# Fitting a minibinder to a basic surface on a TrmB domain

How do you grip a surface crowded with arginine and lysine? Their charged tips can pair with acids, but water competes for those charges, and their long carbon stems offer nonpolar surface too. This site, which also includes aromatic rings, belongs to a transcription regulator TrmB N-terminal domain-containing protein from Euryarchaeota.

Target sequence: MENIPTIKSSTEIKKILRCAFDLTDLEVSITLMLPPEGMRVKEIQNILKKDRTTIQKSLKILVDKGLIFRESKCCVQGKRGRYFVYKSLEREEIRKKVLASIDNWYEGLQEAVKSL

Starting minibinder, 93 residues: SFDARTLARVERQLERLTDRAMAAGGRASAADKREVKRFLLSNGLTSREADLAVEEFVSVVEDNPGGSPEFRKAKDEFVDYALEAVAWKVLSQ

Folding the sequences together gives this model.
């Protein structure tokens, strides 16, 4: 059972994320696209073609829900100052959170049916 | 609760303060630094977060030639950094 969800299509994972965490399509897209080294808001904007405020609202929601985190970076080559990047959790951590959310759904559905 | 107009206003003010300091001789005066810090504190940053942003402000003004592409790029990076820090506070409500 443990490997069944990991070999399903990306469409199934997107549905699960939307329902499990009450995410918009944009929020799901951001969660799944973030690489291990992270992305800046400008990079996310360029890929998704959304304005800054829309992206930043989605990022804040995702951080608050524990699906991604923000990291402060400093002092890269070429005389750059401080900036922020956003990173997804490691895949195992995302899987753990998804499975916990599924368990909560199941428990909620059971309680609703029992109240009949 | 704050909206996207607040972030636009913060962006414009940070650009204005930076352009003003550059026009006044390319030095970040003590008064300029205090004004930037006060503005950031009023938008929810902690003192430590505001101090880090003021360091970036100083670097933009003092390390770049006025009217240069380098200044414009550095200003944009500073404003983006500070705005993201502010957004974290503004959008959390």
């Amino acid at each position: 059972m443990e490997n069944i969800p990991t070999i399903k299509s990306s469409t199934e994972i997107k549905k699960i994320l939307r329902c499990a965490f009450d995410l918009t399509d944009l929020e799901v897209s951001i969660t799944l696209m973030l690489p291990p080294e992270g992305m800046r808001v400008k990079e996310i904007q360029n890929i998704l073609k959304k304005d800054r405020t829309t992206i930043q609202k989605s990022l804040k929601i995702l951080v608050d829900k524990g699906l991604i985190f923000r990291e402060s970076k400093c002092c890269v080559q070429g005389k750059r100052g401080r900036y922020f990047v956003y990173k997804s959790l490691e895949r195992e951590e995302i899987r753990k959170k998804v499975l916990a959310s599924i368990d909560n759904w199941y428990e909620g559905l059971q309680e609703a049916v029992k109240s009949l | 609760s704050f909206d996207a107009r607040t972030l636009a206003r913060v962006e414009r003010q940070l650009e204005r303060l930076t352009d003003r300091a550059m026009a006044a001789g390319g030095r970040a005066s003590a008064a300029d630094k205090r004004e930037v810090k006060r503005f950031l504190l009023s938008n929810g940053l902690t003192s430590r977060e505001a101090d880090l942003a003021v360091e970036e402000f100083v670097s933009v003004v003092e390390d770049n030639p006025g009217g240069s592409p380098e200044f414009r790029k550095a200003k944009d990076e500073f404003v983006d950094y500070a705005l993201e820090a502010v957004a974290w506070k503004v959008l959390s409500q």

Nothing here is measured: the structures are models, and every verdict on binding comes from a predicted score for the interface. Each step is compared with its parent sequence, the best design up to that point.

## Helix 4 and the target face beneath it

What happens with Tyr81Ile/Leu91Tyr? Binder Tyr81 rests against target Arg82, Tyr83 and Phe84, while Leu91 meets target Gln56 and Lys57. The pair is predicted to weaken binding greatly. The binder can no longer be placed reliably, so contacts cannot tell us which change is responsible.

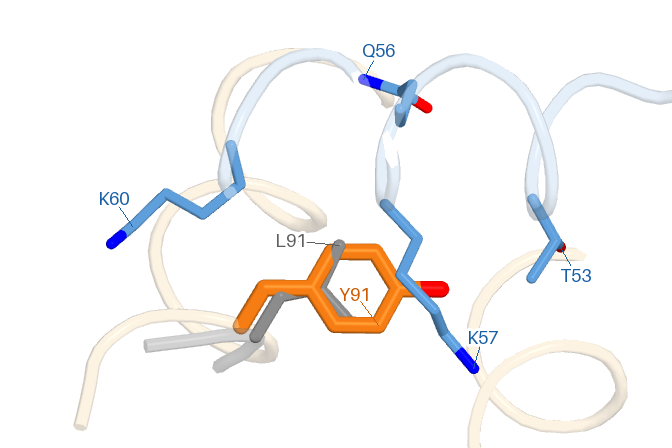
Leu91Tyr near target Gln56, Lys57 and Lys60, with the old side chain gray, the new one orange and target residues blue. Only one of the repeated predictions is pictured each time, with dashes for its possible hydrogen bonds; the description keeps to bonds found in a majority of the models.

Glu84 touches target Val41 and Phe84 and has a backbone hydrogen bond with target Arg70, so what does Glu84Ala do? It is far inferior by the score and yields no dependable complex. A methyl group apparently cannot replace the acid's reach or charge.

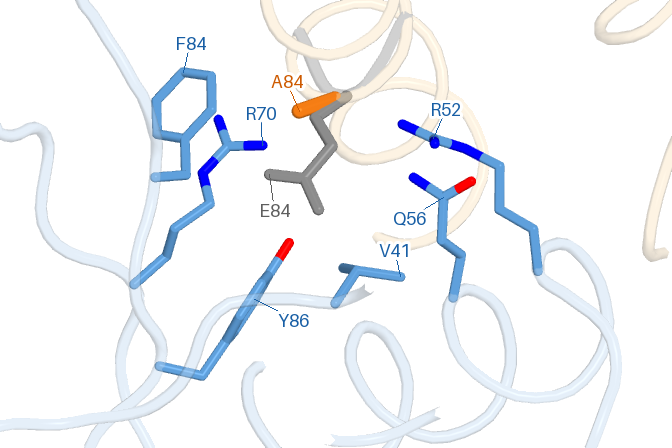
Glu84Ala laid onto the parent's pose, near target Val41, Arg70 and Phe84.

How does Asp80Gln/Leu91Glu fare, given that Asp80 forms salt bridges with target Lys42 and Arg52, and Leu91 lies along target Gln56 and Lys57? Predicted binding is about unchanged, and the parent sequence stays. Gln80 hydrogen-bonds to target Arg52, and Glu91 only grazes target Lys60. Target Arg52 also loses binder Leu83 but gains a salt bridge from binder Glu11, which may offset the losses.

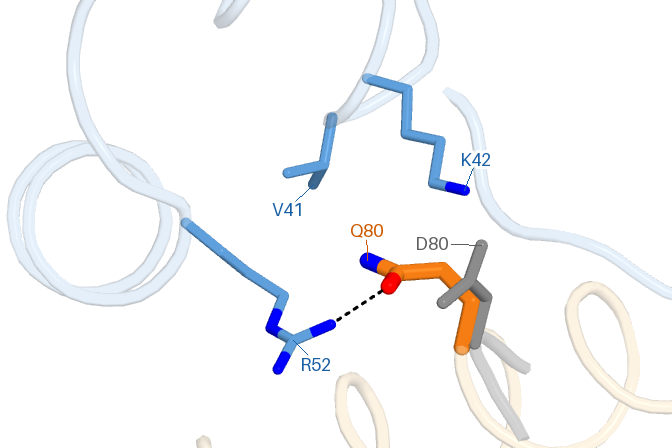
Asp80Gln beside target Val41, Lys42 and Arg52.

What about Glu77Asp, which shortens an acid paired with target Arg40 and Lys42? It is roughly level by the score and is not kept. Asp77 hardly reaches target Arg40, suggesting that those salt bridges contribute little.

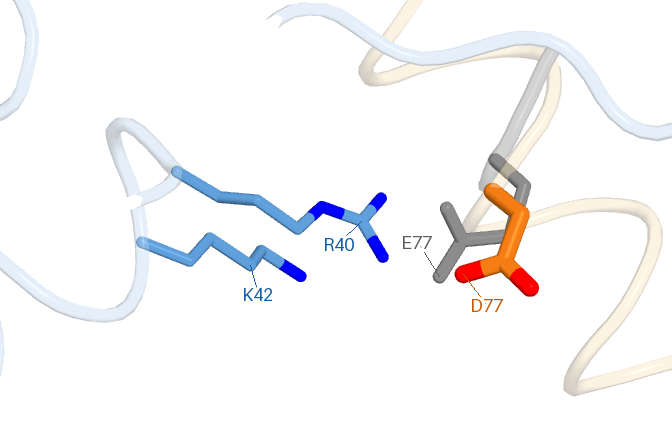
Glu77Asp beside target Arg40 and Lys42.

## Around the target's Arg82

What follows from Glu55Tyr/Glu84Leu, replacing one acid paired with target Arg82 and another beside target Val41, Arg70 and Phe84? Binding is predicted to weaken sharply, and no convincing arrangement emerges. Given Glu84Ala, losing the acid at 84 is a plausible cause, although Tyr55 may contribute.

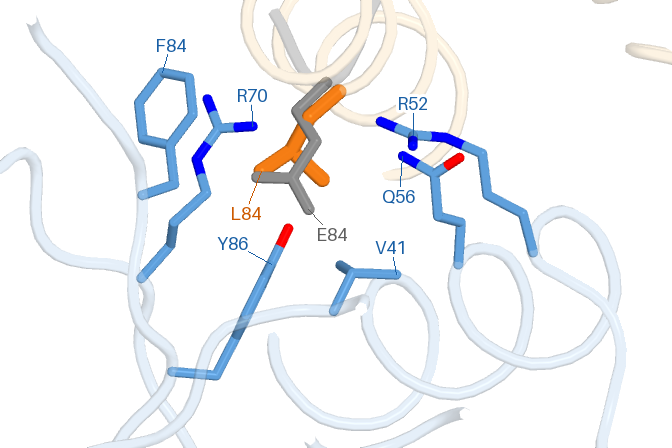
Glu84Leu laid onto the parent's pose, near target Val41, Arg70 and Phe84.

And Glu56Arg/Leu83Met? Binder Glu56 lies against target Gly81 and Arg82, engaging both the arginine's charge and its backbone, while Leu83 leans on target Arg52. The variant is far inferior by the score, and its placement is uncertain. Charge repulsion could be at work, but the methionine's effect is not separated.

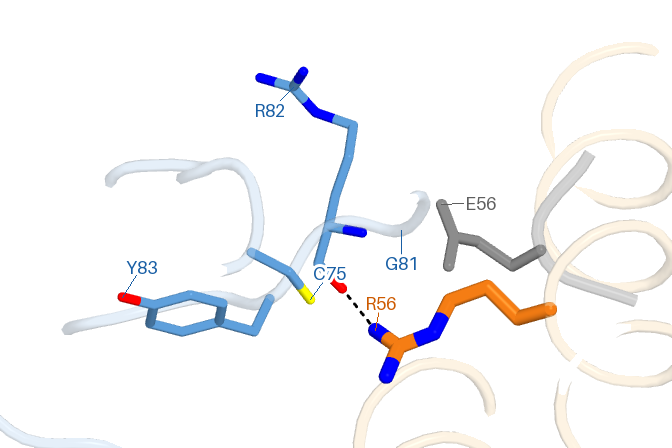
Glu56Arg near target Gly81, Arg82 and Tyr83.

Where does Glu55Leu/Asn64Ser land, with Glu55 bridging to target Arg82 and loop residue Asn64 lacking a regular partner? It about ties with the parent sequence, which is retained. Neither new residue holds a target contact, so this salt bridge looks dispensable.

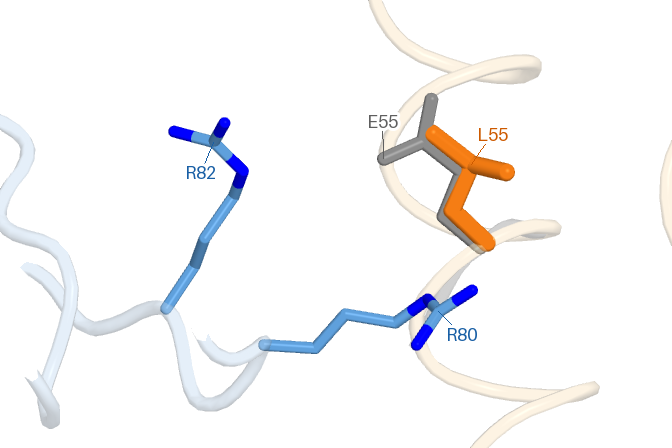
Glu55Leu with target Arg80 and Arg82.

What does Leu52Glu/Glu56Tyr do, when Leu52 rests on target Arg82 and Glu56 engages both that arginine and target Gly81? It is predicted to strengthen binding and becomes the parent sequence. Glu52 lies against target Arg82 and forms a salt bridge, while binder Glu55 loses its own. Tyr56 covers target Gly81 and Arg82. A flat ring may suit the backbone that glycine leaves exposed, though either change could supply the gain.

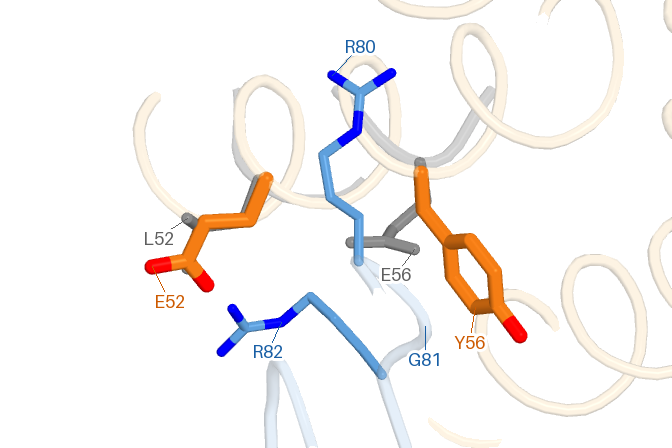
Leu52Glu/Glu56Tyr around target Arg80, Gly81 and Arg82.

## The aromatic residues of helix 4

How does Tyr81Glu compare, putting an acid where a ring meets target Arg82, Tyr83 and Phe84? It is inferior by the score. Glu81 pairs with target Arg40 and, of its old partners, retains only Tyr83. Binder Glu52 and Tyr56 stop packing against target Arg82, and binder Asp63 loses a salt bridge to target Arg80. The ring probably helps organize this patch.

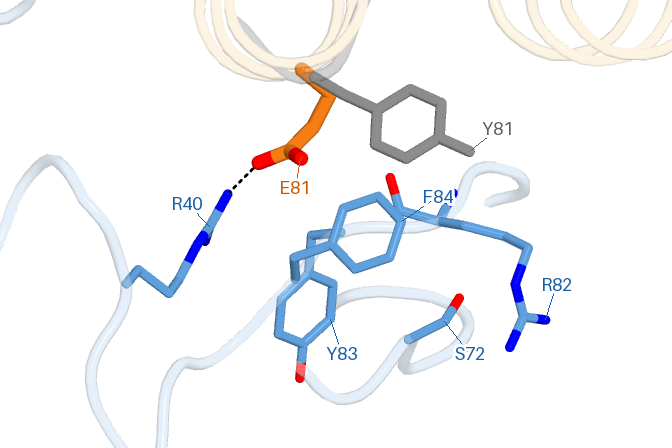
Tyr81Glu among target Arg40, Arg82, Tyr83 and Phe84.

Trp88 spans target Leu59, Lys60, Val63, Arg70 and Tyr86, so what comes of Trp88Gln? The change is predicted to weaken binding. Gln88 reaches only target Lys60 and Arg70, and presumably cannot replace the indole's broad nonpolar face.

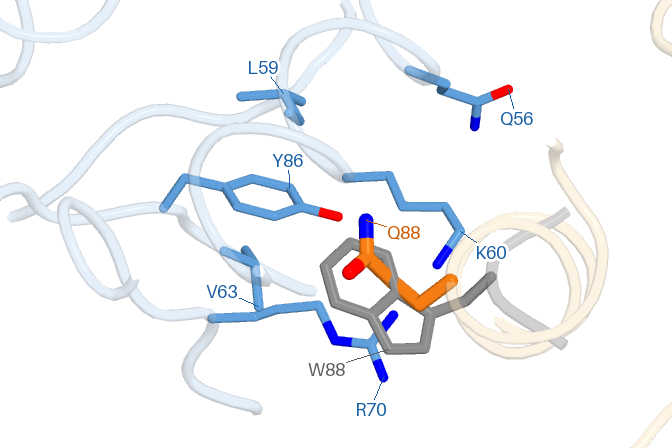
Trp88Gln among target Leu59, Lys60, Val63, Arg70 and Tyr86.

## Helices 1 and 4 along the target helix

What is the effect of Glu11Trp/Leu91Glu, where Glu11 just brushes target Arg52 and Leu91 sits against target Gln56, Lys57 and Lys60? The pair is inferior by the score. Neither replacement keeps a lasting target contact. Lost leucine packing may matter, but Leu91Glu was tolerated alongside Asp80Gln, so the cause is unsettled.

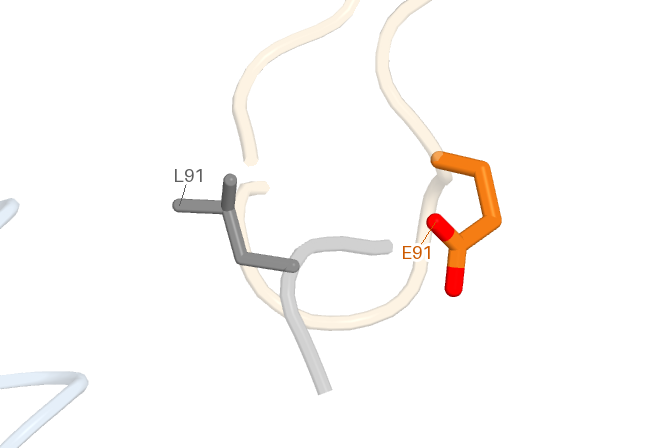
Leu91Glu, with the old binder laid onto the new pose.

What about Asp3Leu/Glu52Leu? Asp3 has no consistent partner, and Glu52 is paired with target Arg82. This variant is superior by the score and is carried forward. Leu3 settles against target Thr53 and Lys57, while the restored Leu52 touches target Arg82 without a salt bridge. Covering the threonine's methyl group and the lysine's stem may explain the gain, though neither change is tested alone.

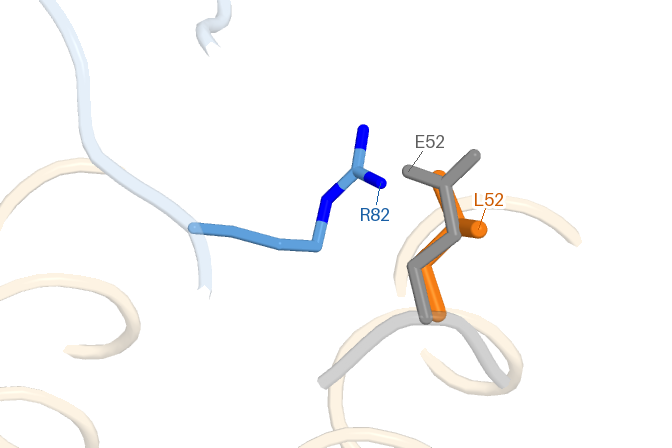
Glu52Leu beside target Arg82.

How does Ala74Arg/Leu91Ala turn out, with Ala74 making no stable contact and Leu91 meeting target Gln56, Lys57 and Lys60? It is predicted to weaken binding. Arg74 hydrogen-bonds to the backbone of target Arg80 but brings its positive charge close to target Lys79. Ala91 retains only target Lys60. Repulsion, reduced packing or both could be responsible.

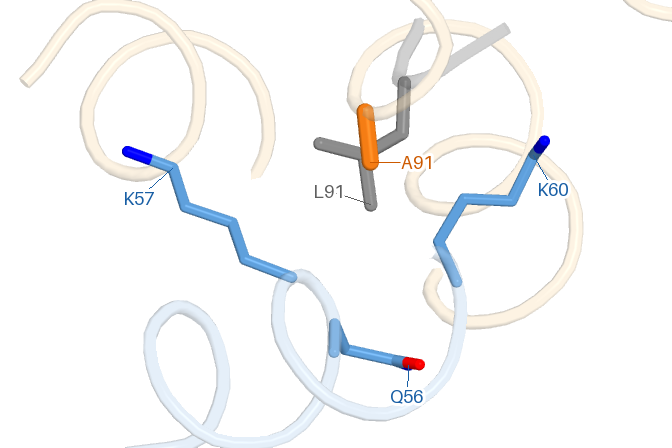
Leu91Ala near target Gln56, Lys57 and Lys60.

## The middle and end of helix 4

What happens when Glu84Asp shortens the acid lying against target Val41 and Phe84? Binding is predicted to strengthen, and this becomes the parent sequence. Asp84 keeps target Phe84, forms a salt bridge with target Arg70 and hydrogen-bonds to target Tyr86. Binder Ala87 also meets target Gln56. The shorter chain seems to position its carboxylate better, outweighing salt bridges lost at target Arg40 and Lys42.

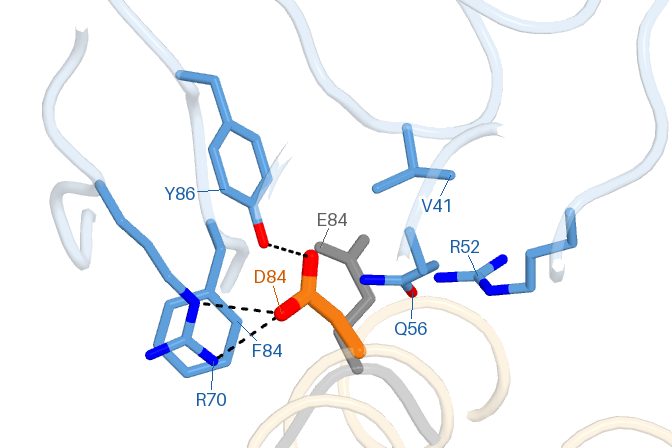
Glu84Asp among target Val41, Arg70, Phe84 and Tyr86.

What do the rings of Leu52Phe/Leu91Tyr bring, replacing one leucine on target Arg82 and another on target Gln56, Lys57 and Lys60? The result is inferior by the score. Phe52 keeps the same partner, but Tyr91 loses target Gln56, and binder Leu3 and Tyr81 lose target Lys57 and Tyr83, respectively. Extra bulk at either position may disturb the fit.

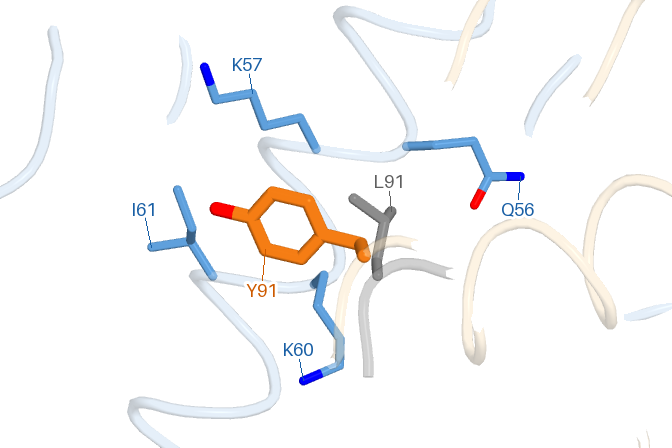
Leu91Tyr near target Gln56, Lys57, Lys60 and Ile61.

Leu83 lies against target Arg52, so how does Leu83Arg fare? It is predicted to weaken binding severely. There is no trustworthy model of the complex, but putting one arginine beside another probably trades nonpolar contact for repulsion.

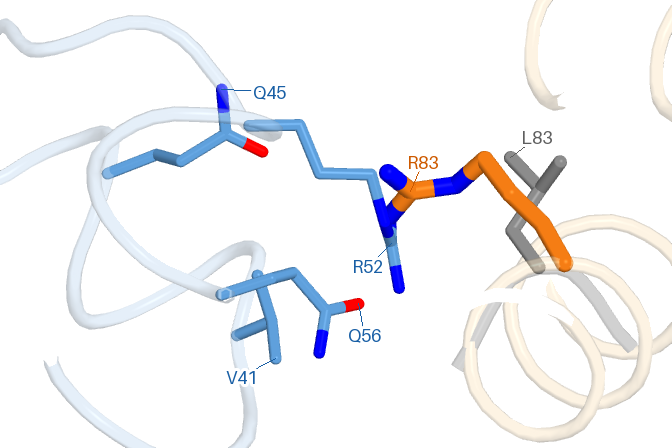
Leu83Arg laid onto the parent's pose, near target Val41, Arg52 and Gln56.

And Asp84Asn/Leu91Ile? Asp84 engages target Arg70, Phe84 and Tyr86, and Leu91 touches target Gln56, Lys57 and Lys60. Though both changes preserve size, the pair is far inferior by the score, with no reliable placement. Losing the charge at 84 would fit the alanine and leucine results, but isoleucine's different branching may also count.

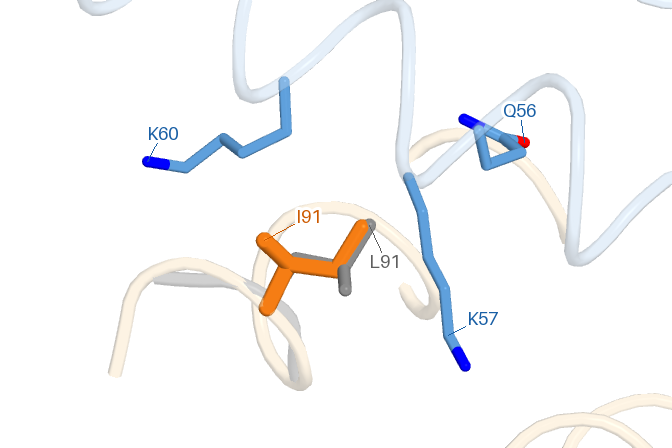
Leu91Ile laid onto the parent's pose, near target Gln56, Lys57 and Lys60.

## The flanking helices, 1 and 3

What does Ala4Thr do where the alanine only skims target Thr53? Predicted binding holds about steady, and the change is not adopted. Thr4 hydrogen-bonds to target Thr53, perhaps merely replacing bonds that both would make with water.

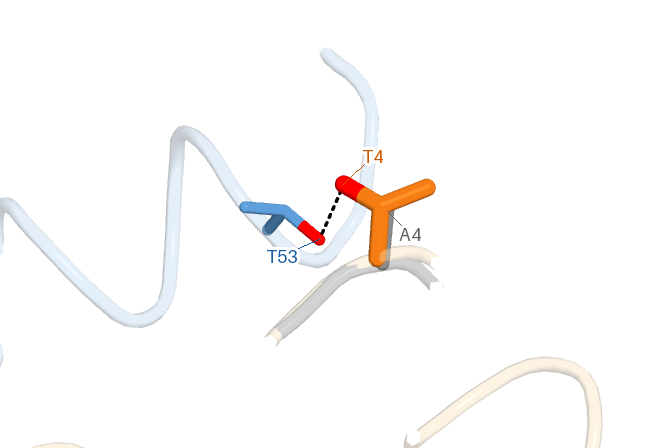
Ala4Thr beside target Thr53.

How does Tyr56Arg compare, replacing the ring over target Gly81 and Arg82? It is inferior by the score. Arg56 still touches target Gly81 and hydrogen-bonds to the backbone of target Arg82, but no longer packs against that arginine. As with Glu56Arg/Leu83Met, positive charge here seems poorly matched to its basic neighbors.

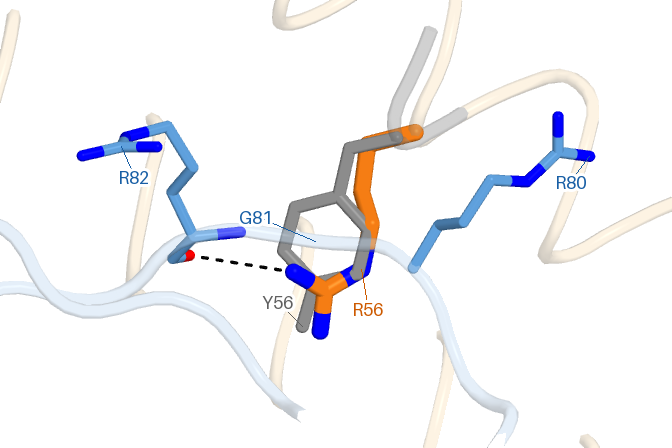
Tyr56Arg near target Arg80, Gly81 and Arg82.

## The interface as a whole

The top-ranked design carries Asp3Leu/Glu56Tyr/Glu84Asp and is far superior to the start by the score, with a confidently modelled interface.

Its sequence: SFLARTLARVERQLERLTDRAMAAGGRASAADKREVKRFLLSNGLTSREADLAVEYFVSVVEDNPGGSPEFRKAKDEFVDYALDAVAWKVLSQ

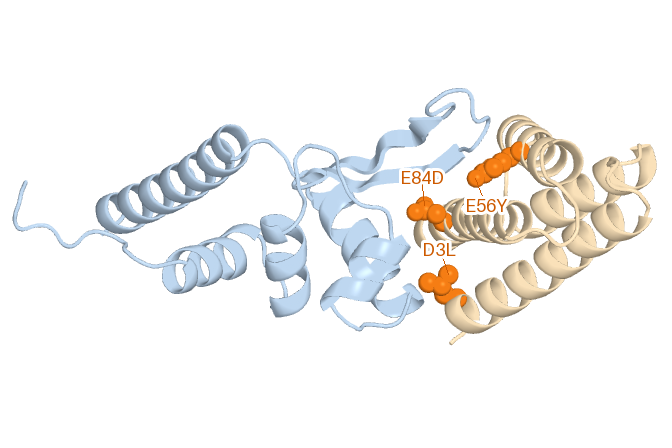
The final complex, with the target pale blue, the binder pale orange and side chains that differ from the start as orange spheres.

The predictions favor an interface built on binder helix 4, with one precisely placed acid. Aspartate at 84, facing target Arg70 and Tyr86, ranks above glutamate, and every variant with a neutral residue there falls far behind. Around it, the models prefer large aromatics: Tyr81 against target Arg82, Tyr83 and Phe84, and Trp88 against target Lys60, Val63 and Arg70.

They also favor covering the stems of basic residues, with leucines at binder positions 3, 52, 83 and 91 and tyrosine at 56. The evidence at 3, 52 and 91 comes only from paired changes and is less certain.

By these predictions, a designer should avoid arginine at binder positions 56 and 83, and possibly 74, and avoid trading the rings at 81 and 88 for smaller polar side chains. Salt bridges from binder positions 55, 77 and 80 appear expendable, so even on this positive surface, the value of an acid depends on where it sits.